A protein surface that mixes greasy side chains with acids and bases poses a chemical problem: a binder must cover the nonpolar patches while leaving the polar groups with partners or access to water. Our example is an Arm DNA-binding domain-containing protein from Bacteroidota, possibly a single domain of it, and the binder is an antibody Fv. All structures and outcomes here are model predictions, and experiments might show otherwise.

Target: MKTKTSLLFYLKKPKNYQKGPVPIYLRITVESKRAEFITGRECEPGRWNAVAGRVTGAKEAVKSVNVYLGNLEQQLLDNGRDNQKQVSERRS

Starting binder: VH: EVQLLESGGGLVQPGGSLRLSCAASGFIFIPNVMSWVRQAPGKGLEWVSAIGFDNGNTYYADSVKGRFTISRDNSKNTLYLQMNSLRAEDTAVYYCVKDLFPDDDDWDEDKDSWGRGTTVTVSS VL: QSVLTQPPSVSEAPGQRVTIACSGSSSDIEDKYVSWYQQLPGKAPTLLIYYDDERPSGVSDRFSGSKSGTSASLAISGLQSEDEADYYCAAWDDRRISAVFGGGTKVTVL

Folding the sequences together gives this model.
Amino acid sequence: MKTKTSLLFYLKKPKNYQKGPVPIYLRITVESKRAEFITGRECEPGRWNAVAGRVTGAKEAVKSVNVYLGNLEQQLLDNGRDNQKQVSERRS
Amino acid sequence: EVQLLESGGGLVQPGGSLRLSCAASGFIFIPNVMSWVRQAPGKGLEWVSAIGFDNGNTYYADSVKGRFTISRDNSKNTLYLQMNSLRAEDTAVYYCVKDLFPDDDDWDEDKDSWGRGTTVTVSS
Amino acid sequence: QSVLTQPPSVSEAPGQRVTIACSGSSSDIEDKYVSWYQQLPGKAPTLLIYYDDERPSGVSDRFSGSKSGTSASLAISGLQSEDEADYYCAAWDDRRISAVFGGGTKVTVL
Repeated sequence: MKTKTSLLFYLKKPKNYQKGPVPIYLRITVESKRAEFITGRECEPGRWNAVAGRVTGAKEAVKSVNVYLGNLEQQLLDNGRDNQKQVSERRS
Repeated sequence: EVQLLESGGGLVQPGGSLRLSCAASGFIFIPNVMSWVRQAPGKGLEWVSAIGFDNGNTYYADSVKGRFTISRDNSKNTLYLQMNSLRAEDTAVYYCVKDLFPDDDDWDEDKDSWGRGTTVTVSS
Repeated sequence: QSVLTQPPSVSEAPGQRVTIACSGSSSDIEDKYVSWYQQLPGKAPTLLIYYDDERPSGVSDRFSGSKSGTSASLAISGLQSEDEADYYCAAWDDRRISAVFGGGTKVTVL
């Protein structure tokens, strides 16, 4: 049985959010344990496709963000065995 | 456990160059923002630079822009800082820092980890 | 280039409470998240507080953080000799991936 690993990109509203772009975070879940990471990218909530985990639109700025998120996702998937090992090593 | 081990410090003349390395283990390296923070002798902490998951996503303090280059090798779990055109005011202990920008996760004890530091001395 | 303002030193008797202020502009403190670090003599800093008032696992509840307006504060209750250290606030912005530190406060246990 392969270890289940899932990746989720989501918007994390700051404590005092009023309006404007919201930071995009990455959640990695390995066997019910999870870790969350800042991506250094942001998105207006109305432009976020939560099912796809991507920004909506055809402008070059949107493409740049989605390429960045896709590259991060692909690199993590390509290193799945190593990521599982590293998660286990974080636990004492 | 999270381990960060800096190396590459030393004595260098003004205008010289050094390359610092930070070997990382015990955590998922790729998605972590990695940072360099320095501390001059007897002084406080100063953020120097940060890097996202790849080398196209770099950030610098104004004091080092154009002279320092942060980079990473995700296949070796290693962070680098290339320091050029060094000045006396760059003299400091340089710390490798994982996740200086803490977030929520199940591993609270790993929110922020610092290496032991490596010393850079810029002197005539 | 902003530097957060902290008192250079504070001191108090064992068992007492000290409070360390950290102040800056609205763009340095009010709109950002504040973290606090402890640096024991000769050691690297360690995280005490993040997101203004959250404690990592393993940090004593004697340490507490708060933020109001353009000022943040670290409180240490039940002061012990092992709390003698330098304490730094830092403000960070998860949109721009940058940080600024305070000048540091030396805590002395009398």

Binder residues carry HC or LC for heavy or light chain, numbered sequentially along each; unprefixed residues are the target's. Initially, CDR-H1 and CDR-H2 lie mainly against helical residues from Y68 to V87, CDR-H3 follows the strand around R34 to E36 and reaches R90, and the light chain meets the region around K12 and Y25. Each round mutates the parent sequence, meaning the best design so far, and is compared with it.

In round 1, the affinity of the HC F27->Q/I30->L/V33->A variant is estimated to be far below that of the parent sequence. These CDR-H1 positions originally touch R90, the Q75/L76/N79 helix face and I38, respectively. The mutations remove a ring, move a branch and shrink a side chain, but the variant cannot be placed reliably, so we cannot apportion blame.

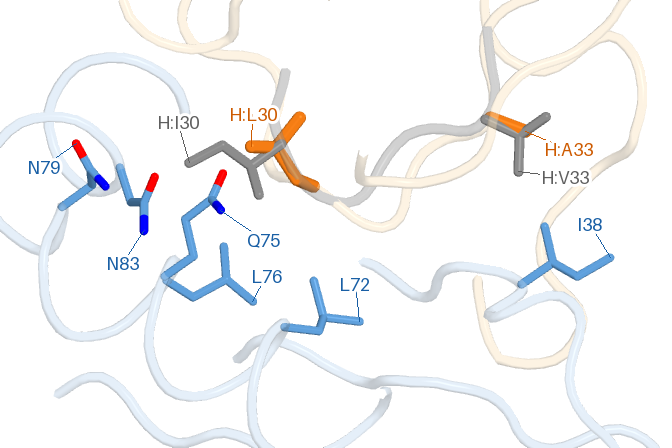
HC I30->L/V33->A laid onto the parent pose near I38, Q75, L76 and N79, with old side chains gray, new ones orange and target residues blue. Throughout, dashed lines are the polar contacts of just the one model drawn; only those that persist from model to model count as bonds in the text.

Round 2 tries HC D106->E in CDR-H3, and predicted affinity is essentially unchanged. The aspartate lies against K33 and R34 and hydrogen bonds to the R34 backbone; the longer glutamate only grazes them. A new contact between HC W107 and I28 may compensate. The mutation is not kept.

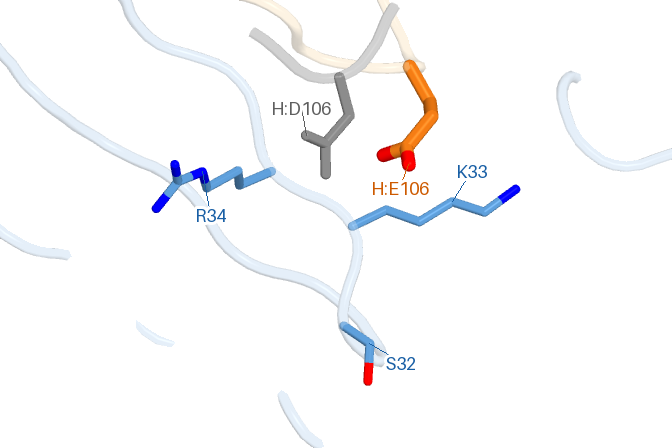
HC D106->E beside S32, K33 and R34.

With HC F27->H and LC Y33->V/R95->Y in round 3, predicted binding goes down sharply. In the parent, HC F27 meets R90, LC Y33 rests on P14, and LC R95 bonds to the P21 backbone and forms a salt bridge with E42. Tyrosine cannot supply that charge, although without a trustworthy pose this is just one possible cause.

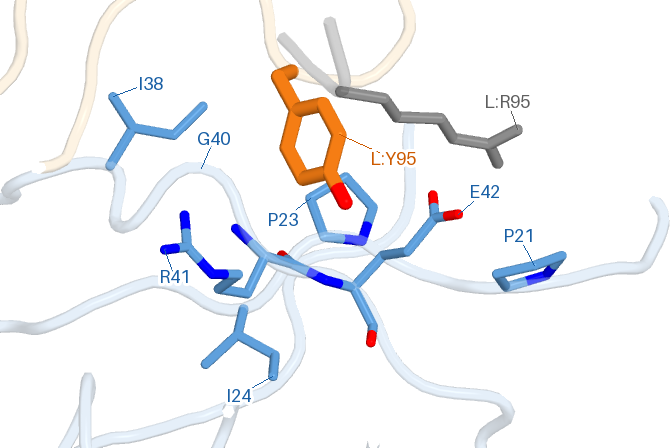
LC R95->Y near P21, P23 and E42.

Carrying HC F27->G/W107->I, the round 4 binder is expected to interact far more weakly than the parent. Besides losing the phenylalanine at R90, it gives up an indole that spans K33, R34, A35, V87 and R90. Isoleucine probably cannot cover so much surface, though the new geometry is uncertain.

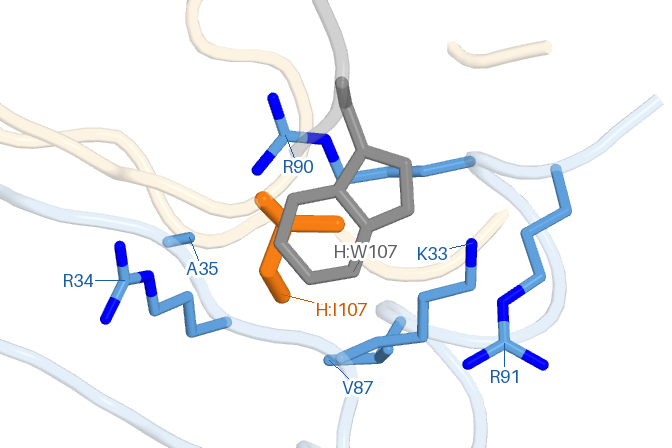
HC W107->I laid onto the parent pose among K33, R34, A35, V87 and R90.

Round 5 brings HC I30->K/D104->Y/D105->N, with an estimated affinity well below the parent's. HC D104 originally skims K12 and E36, and HC D105 rests on A35. No dependable pose emerges, but lysine at HC 30 would bring a charge onto the uncharged patch around L76, plausibly at a cost in desolvation.

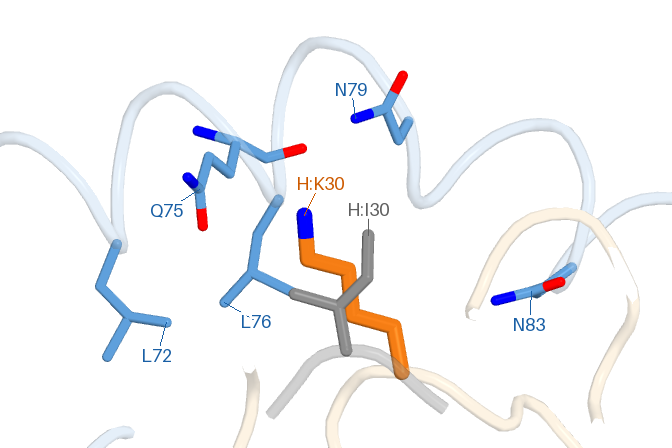
HC I30->K facing Q75, L76 and N79.

Predicted affinity after LC Y51->W, in round 6, is about the same. This CDR-L2 tyrosine hydrogen bonds to K12 and Y25, and through backbone to K15, whereas tryptophan merely brushes K12. The HC D110 salt bridge to R90 also disappears. The contacts do not explain the tie, and the tyrosine stays.

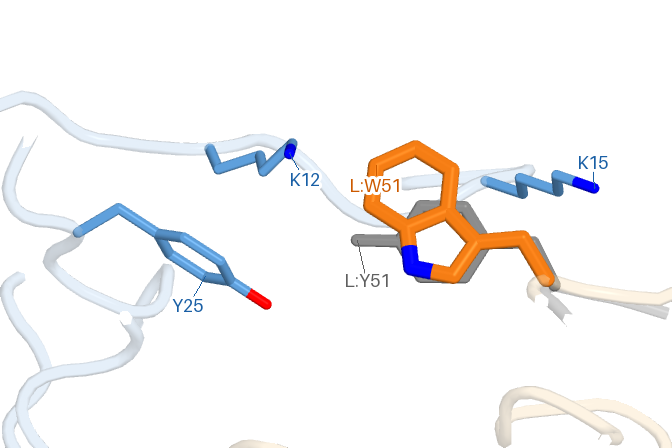
LC Y51->W near K12, K15 and Y25.

For HC P31->I/F53->W in round 7, modelled binding goes down. The proline nestles against I28, F37 and L76, and the CDR-H2 phenylalanine against Y68, N71 and L72. Both replacements are hydrophobic but bigger, so shape may be the difficulty; the pose is too uncertain to tell.

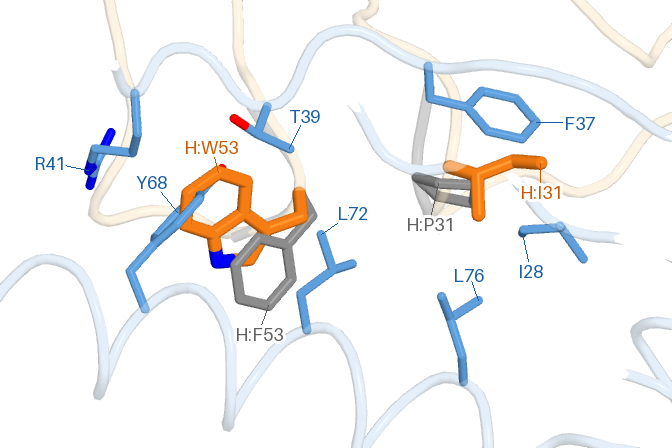
HC P31->I/F53->W laid onto the parent pose near I28, F37, Y68, L72 and L76.

Carrying HC G26->I/I28->G/I30->R, the round 8 binder is predicted to hold the target much more weakly. The glycine, which skirts Q86 and R90, gains bulk; HC I28 loses the side chain that covers N83 and V87; and a charge again faces L76. With no settled pose, these effects remain entangled.

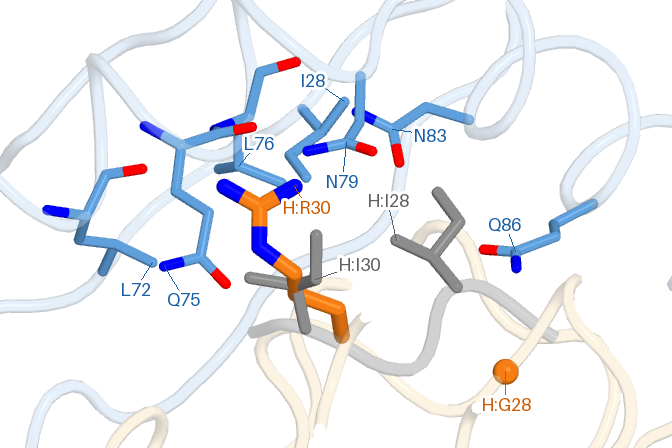
HC I28->G/I30->R laid onto the parent pose near L76, N79, N83 and Q86.

In round 9, the HC D103->H variant's affinity is estimated to be higher than the parent's. The aspartate sits against Y25 and the acidic E36. Histidine contacts E36 and F37 and hydrogen bonds to the E36 backbone, and relief of acid-to-acid repulsion is a likely benefit. Elsewhere, HC G26 and HC F53 gain backbone hydrogen bonds to R90 and Y68, while the HC D110 salt bridge and the HC V33 contact with I38 lapse. This variant becomes the parent sequence.

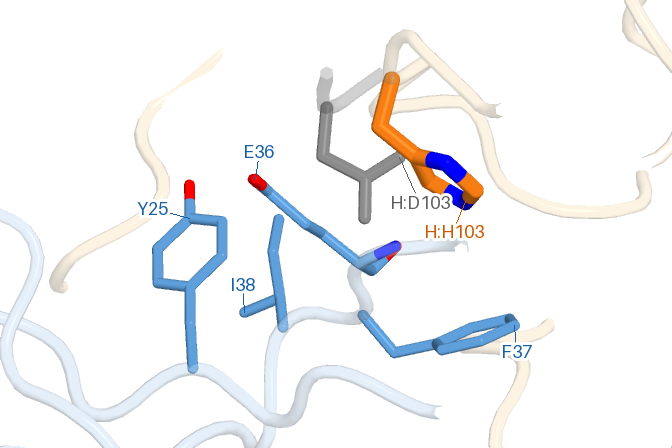
HC D103->H beside Y25, E36 and F37.

Round 10 tests HC P31->T, and predicted affinity is reduced. Proline fits against I28, F37 and L76, while threonine makes only glancing contacts with I28, E36 and F37. Nearby, HC G26 and HC F27 lose backbone hydrogen bonds to R90 and Q86, suggesting that proline both fills the hydrophobic patch and braces its loop.

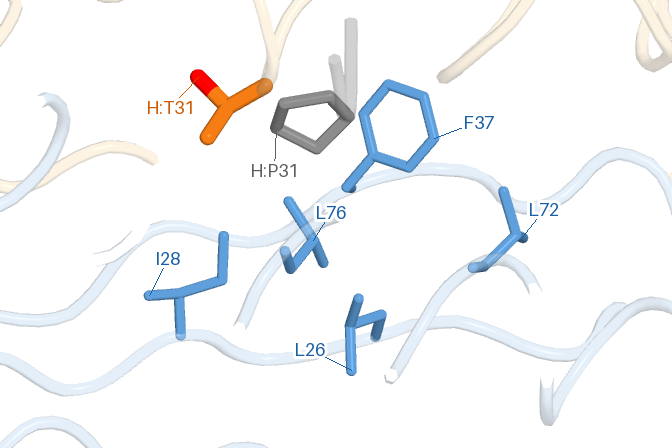
HC P31->T near I28, F37 and L76.

With HC I30->R/W107->Y and LC D94->A in round 11, computed binding falls steeply. Arginine again replaces the isoleucine at L76, tyrosine replaces an indole that now also reaches I28 and F37, and alanine cannot keep the LC D94 hydrogen bond to Y25. Any of these could matter, and the binder's placement is unresolved.

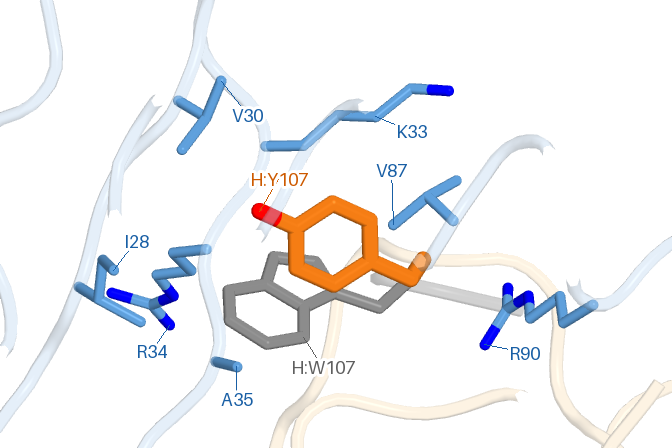
HC W107->Y among I28, K33, R34, A35 and V87.

Carrying HC F101->L, the round 12 binder forms a predicted interaction that roughly matches the parent's. The CDR-H3 phenylalanine touches I38, and leucine finds no lasting contact, so this bit of packing seems to contribute little. The parent is retained.

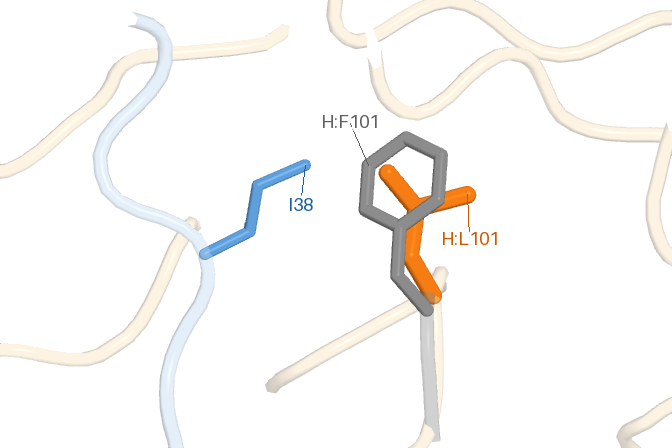
HC F101->L beside I38.

In round 13, the affinity of HC N57->L/D106->E is estimated to exceed the parent's. The CDR-H2 asparagine hydrogen bonds to R41, Y68 and the T39 backbone; leucine gives these up and lies against G40 and Y68. Nonpolar cover may be worth more here than bonds that water can also supply. Unlike in round 2, the glutamate keeps the backbone pairing with R34, so its earlier tie does not let us credit leucine alone. Both mutations enter the parent sequence.

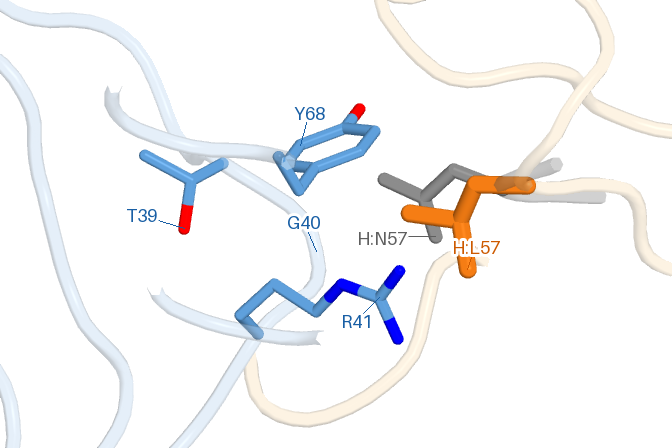
HC N57->L near T39, G40, R41 and Y68.

Predicted affinity after HC F27->A, in round 14, is greatly reduced. Both side chains only skim Q86 and R90, so direct contact does not explain it. However, HC I30 and HC N74 lose touch with Q75, and HC V33 with I38. The ring may support the shape of CDR-H1, which would also fit the earlier variants carrying glutamine, histidine or glycine here.

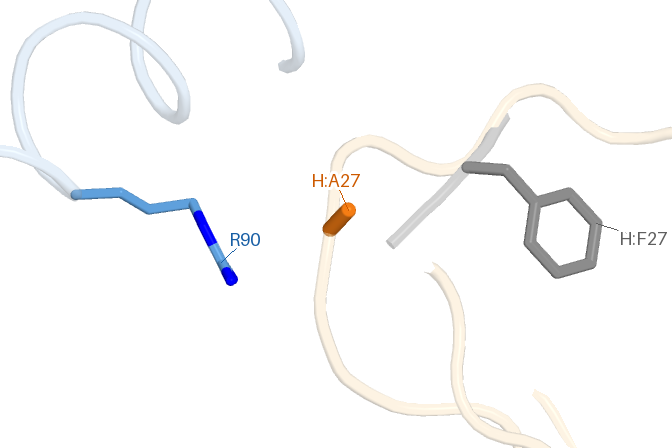
HC F27->A near R90, with the old binder laid onto the new pose.

For HC F53->L/D54->L in round 15, modelled binding goes down. Leucine at HC 53 keeps L72 and the backbone bond to Y68, but loses the ring's packing on Y68 and N71. Leucine at HC 54 picks up those residues, where aspartate only grazed Y68. The same surface is touched, but apparently with a poorer fit.

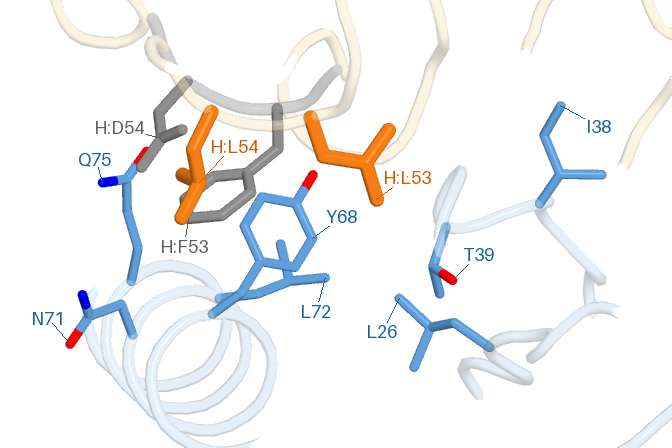
HC F53->L/D54->L against Y68, N71 and L72.

Carrying HC I28->Q/I30->K/L57->E, the round 16 binder is expected to interact far more weakly than the parent. Aliphatic side chains at N83, L76 and Y68 all turn polar or charged. Lost hydrophobic burial is a reasonable guess, but there is no credible pose to check it against.

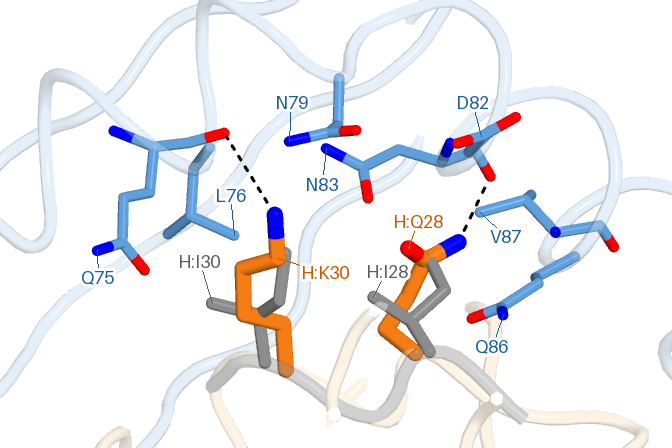
HC I28->Q/I30->K along Q75, L76, N79, N83 and Q86.

In round 17, the HC H103->V/D105->S/E109->Y variant's affinity is estimated to be above the parent's. Valine keeps contact with E36 but not F37, serine stays on A35, and tyrosine lies against R90, giving up glutamate's salt bridge. LC Y51 also gains a hydrogen bond to K12. Shedding negative charge from a loop that runs past E36 may help, though no mutation is isolated. All three are carried forward.

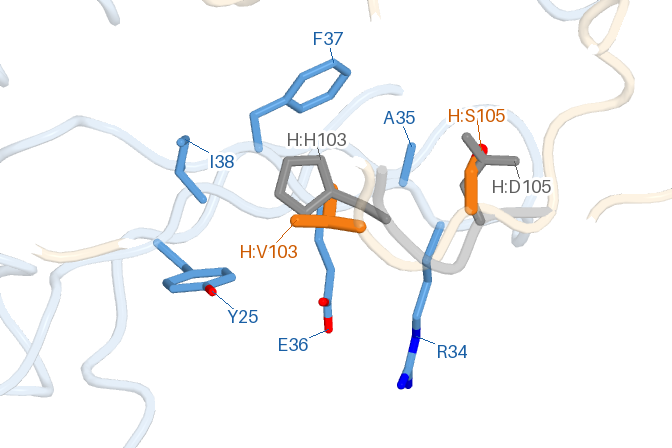
HC H103->V/D105->S beside A35, E36 and F37.

Round 18 tries HC G26->S, and predicted affinity is reduced. The glycine backbone hydrogen bonds to R90, whereas serine loses that bond and just brushes E89, although HC I28 gains a backbone bond to Q86. Glycine may permit a close approach that a side chain hinders.

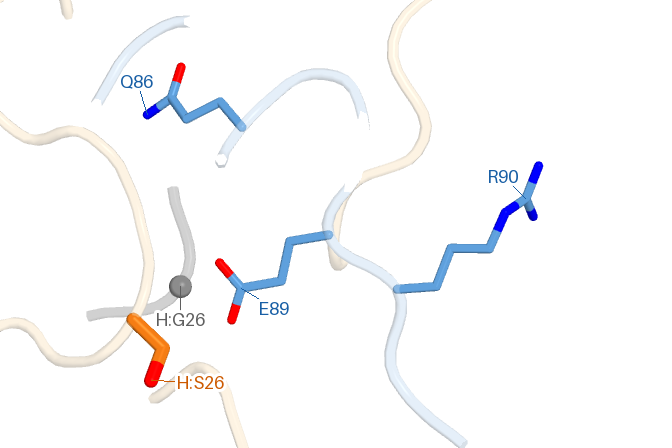
HC G26->S near Q86, E89 and R90.

The best design is therefore that of round 17, HC N57->L/D103->V/D105->S/D106->E/E109->Y relative to the start. It has a confidently modelled interface and is predicted to bind far better than the starting antibody.

Final binder: VH: EVQLLESGGGLVQPGGSLRLSCAASGFIFIPNVMSWVRQAPGKGLEWVSAIGFDNGLTYYADSVKGRFTISRDNSKNTLYLQMNSLRAEDTAVYYCVKDLFPVDSEWDYDKDSWGRGTTVTVSS VL: QSVLTQPPSVSEAPGQRVTIACSGSSSDIEDKYVSWYQQLPGKAPTLLIYYDDERPSGVSDRFSGSKSGTSASLAISGLQSEDEADYYCAAWDDRRISAVFGGGTKVTVL

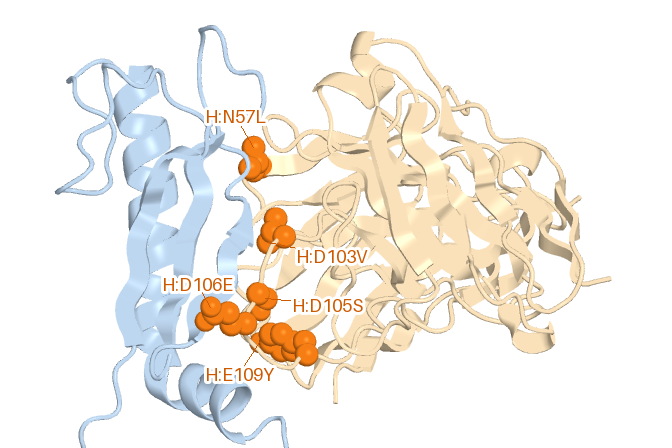
The whole final complex, with the target pale blue, the binder pale orange and side chains that differ from the start as orange spheres.

What does this target want? The predictions favor a well-shaped, largely nonpolar CDR-H1. Single mutations support glycine at HC 26, phenylalanine at HC 27, and proline at HC 31 against I28, F37 and L76. Combined mutations suggest, less firmly, isoleucines at HC 28 and HC 30 on the helix, phenylalanine at HC 53 and leucine at HC 57 around Y68, and the broad indole of HC W107 between the strand and V87.

Along the strand, they favor backbone pairing with R34 and E36 and an uncharged residue at HC 103, with serine at HC 105 and tyrosine at HC 109 as part of the same package. LC 51 and HC 101 tolerate the swaps tried. The things to avoid are an acid at HC 103 facing E36, the loss of the HC F27 ring and, probably, a charge at HC 30 against L76.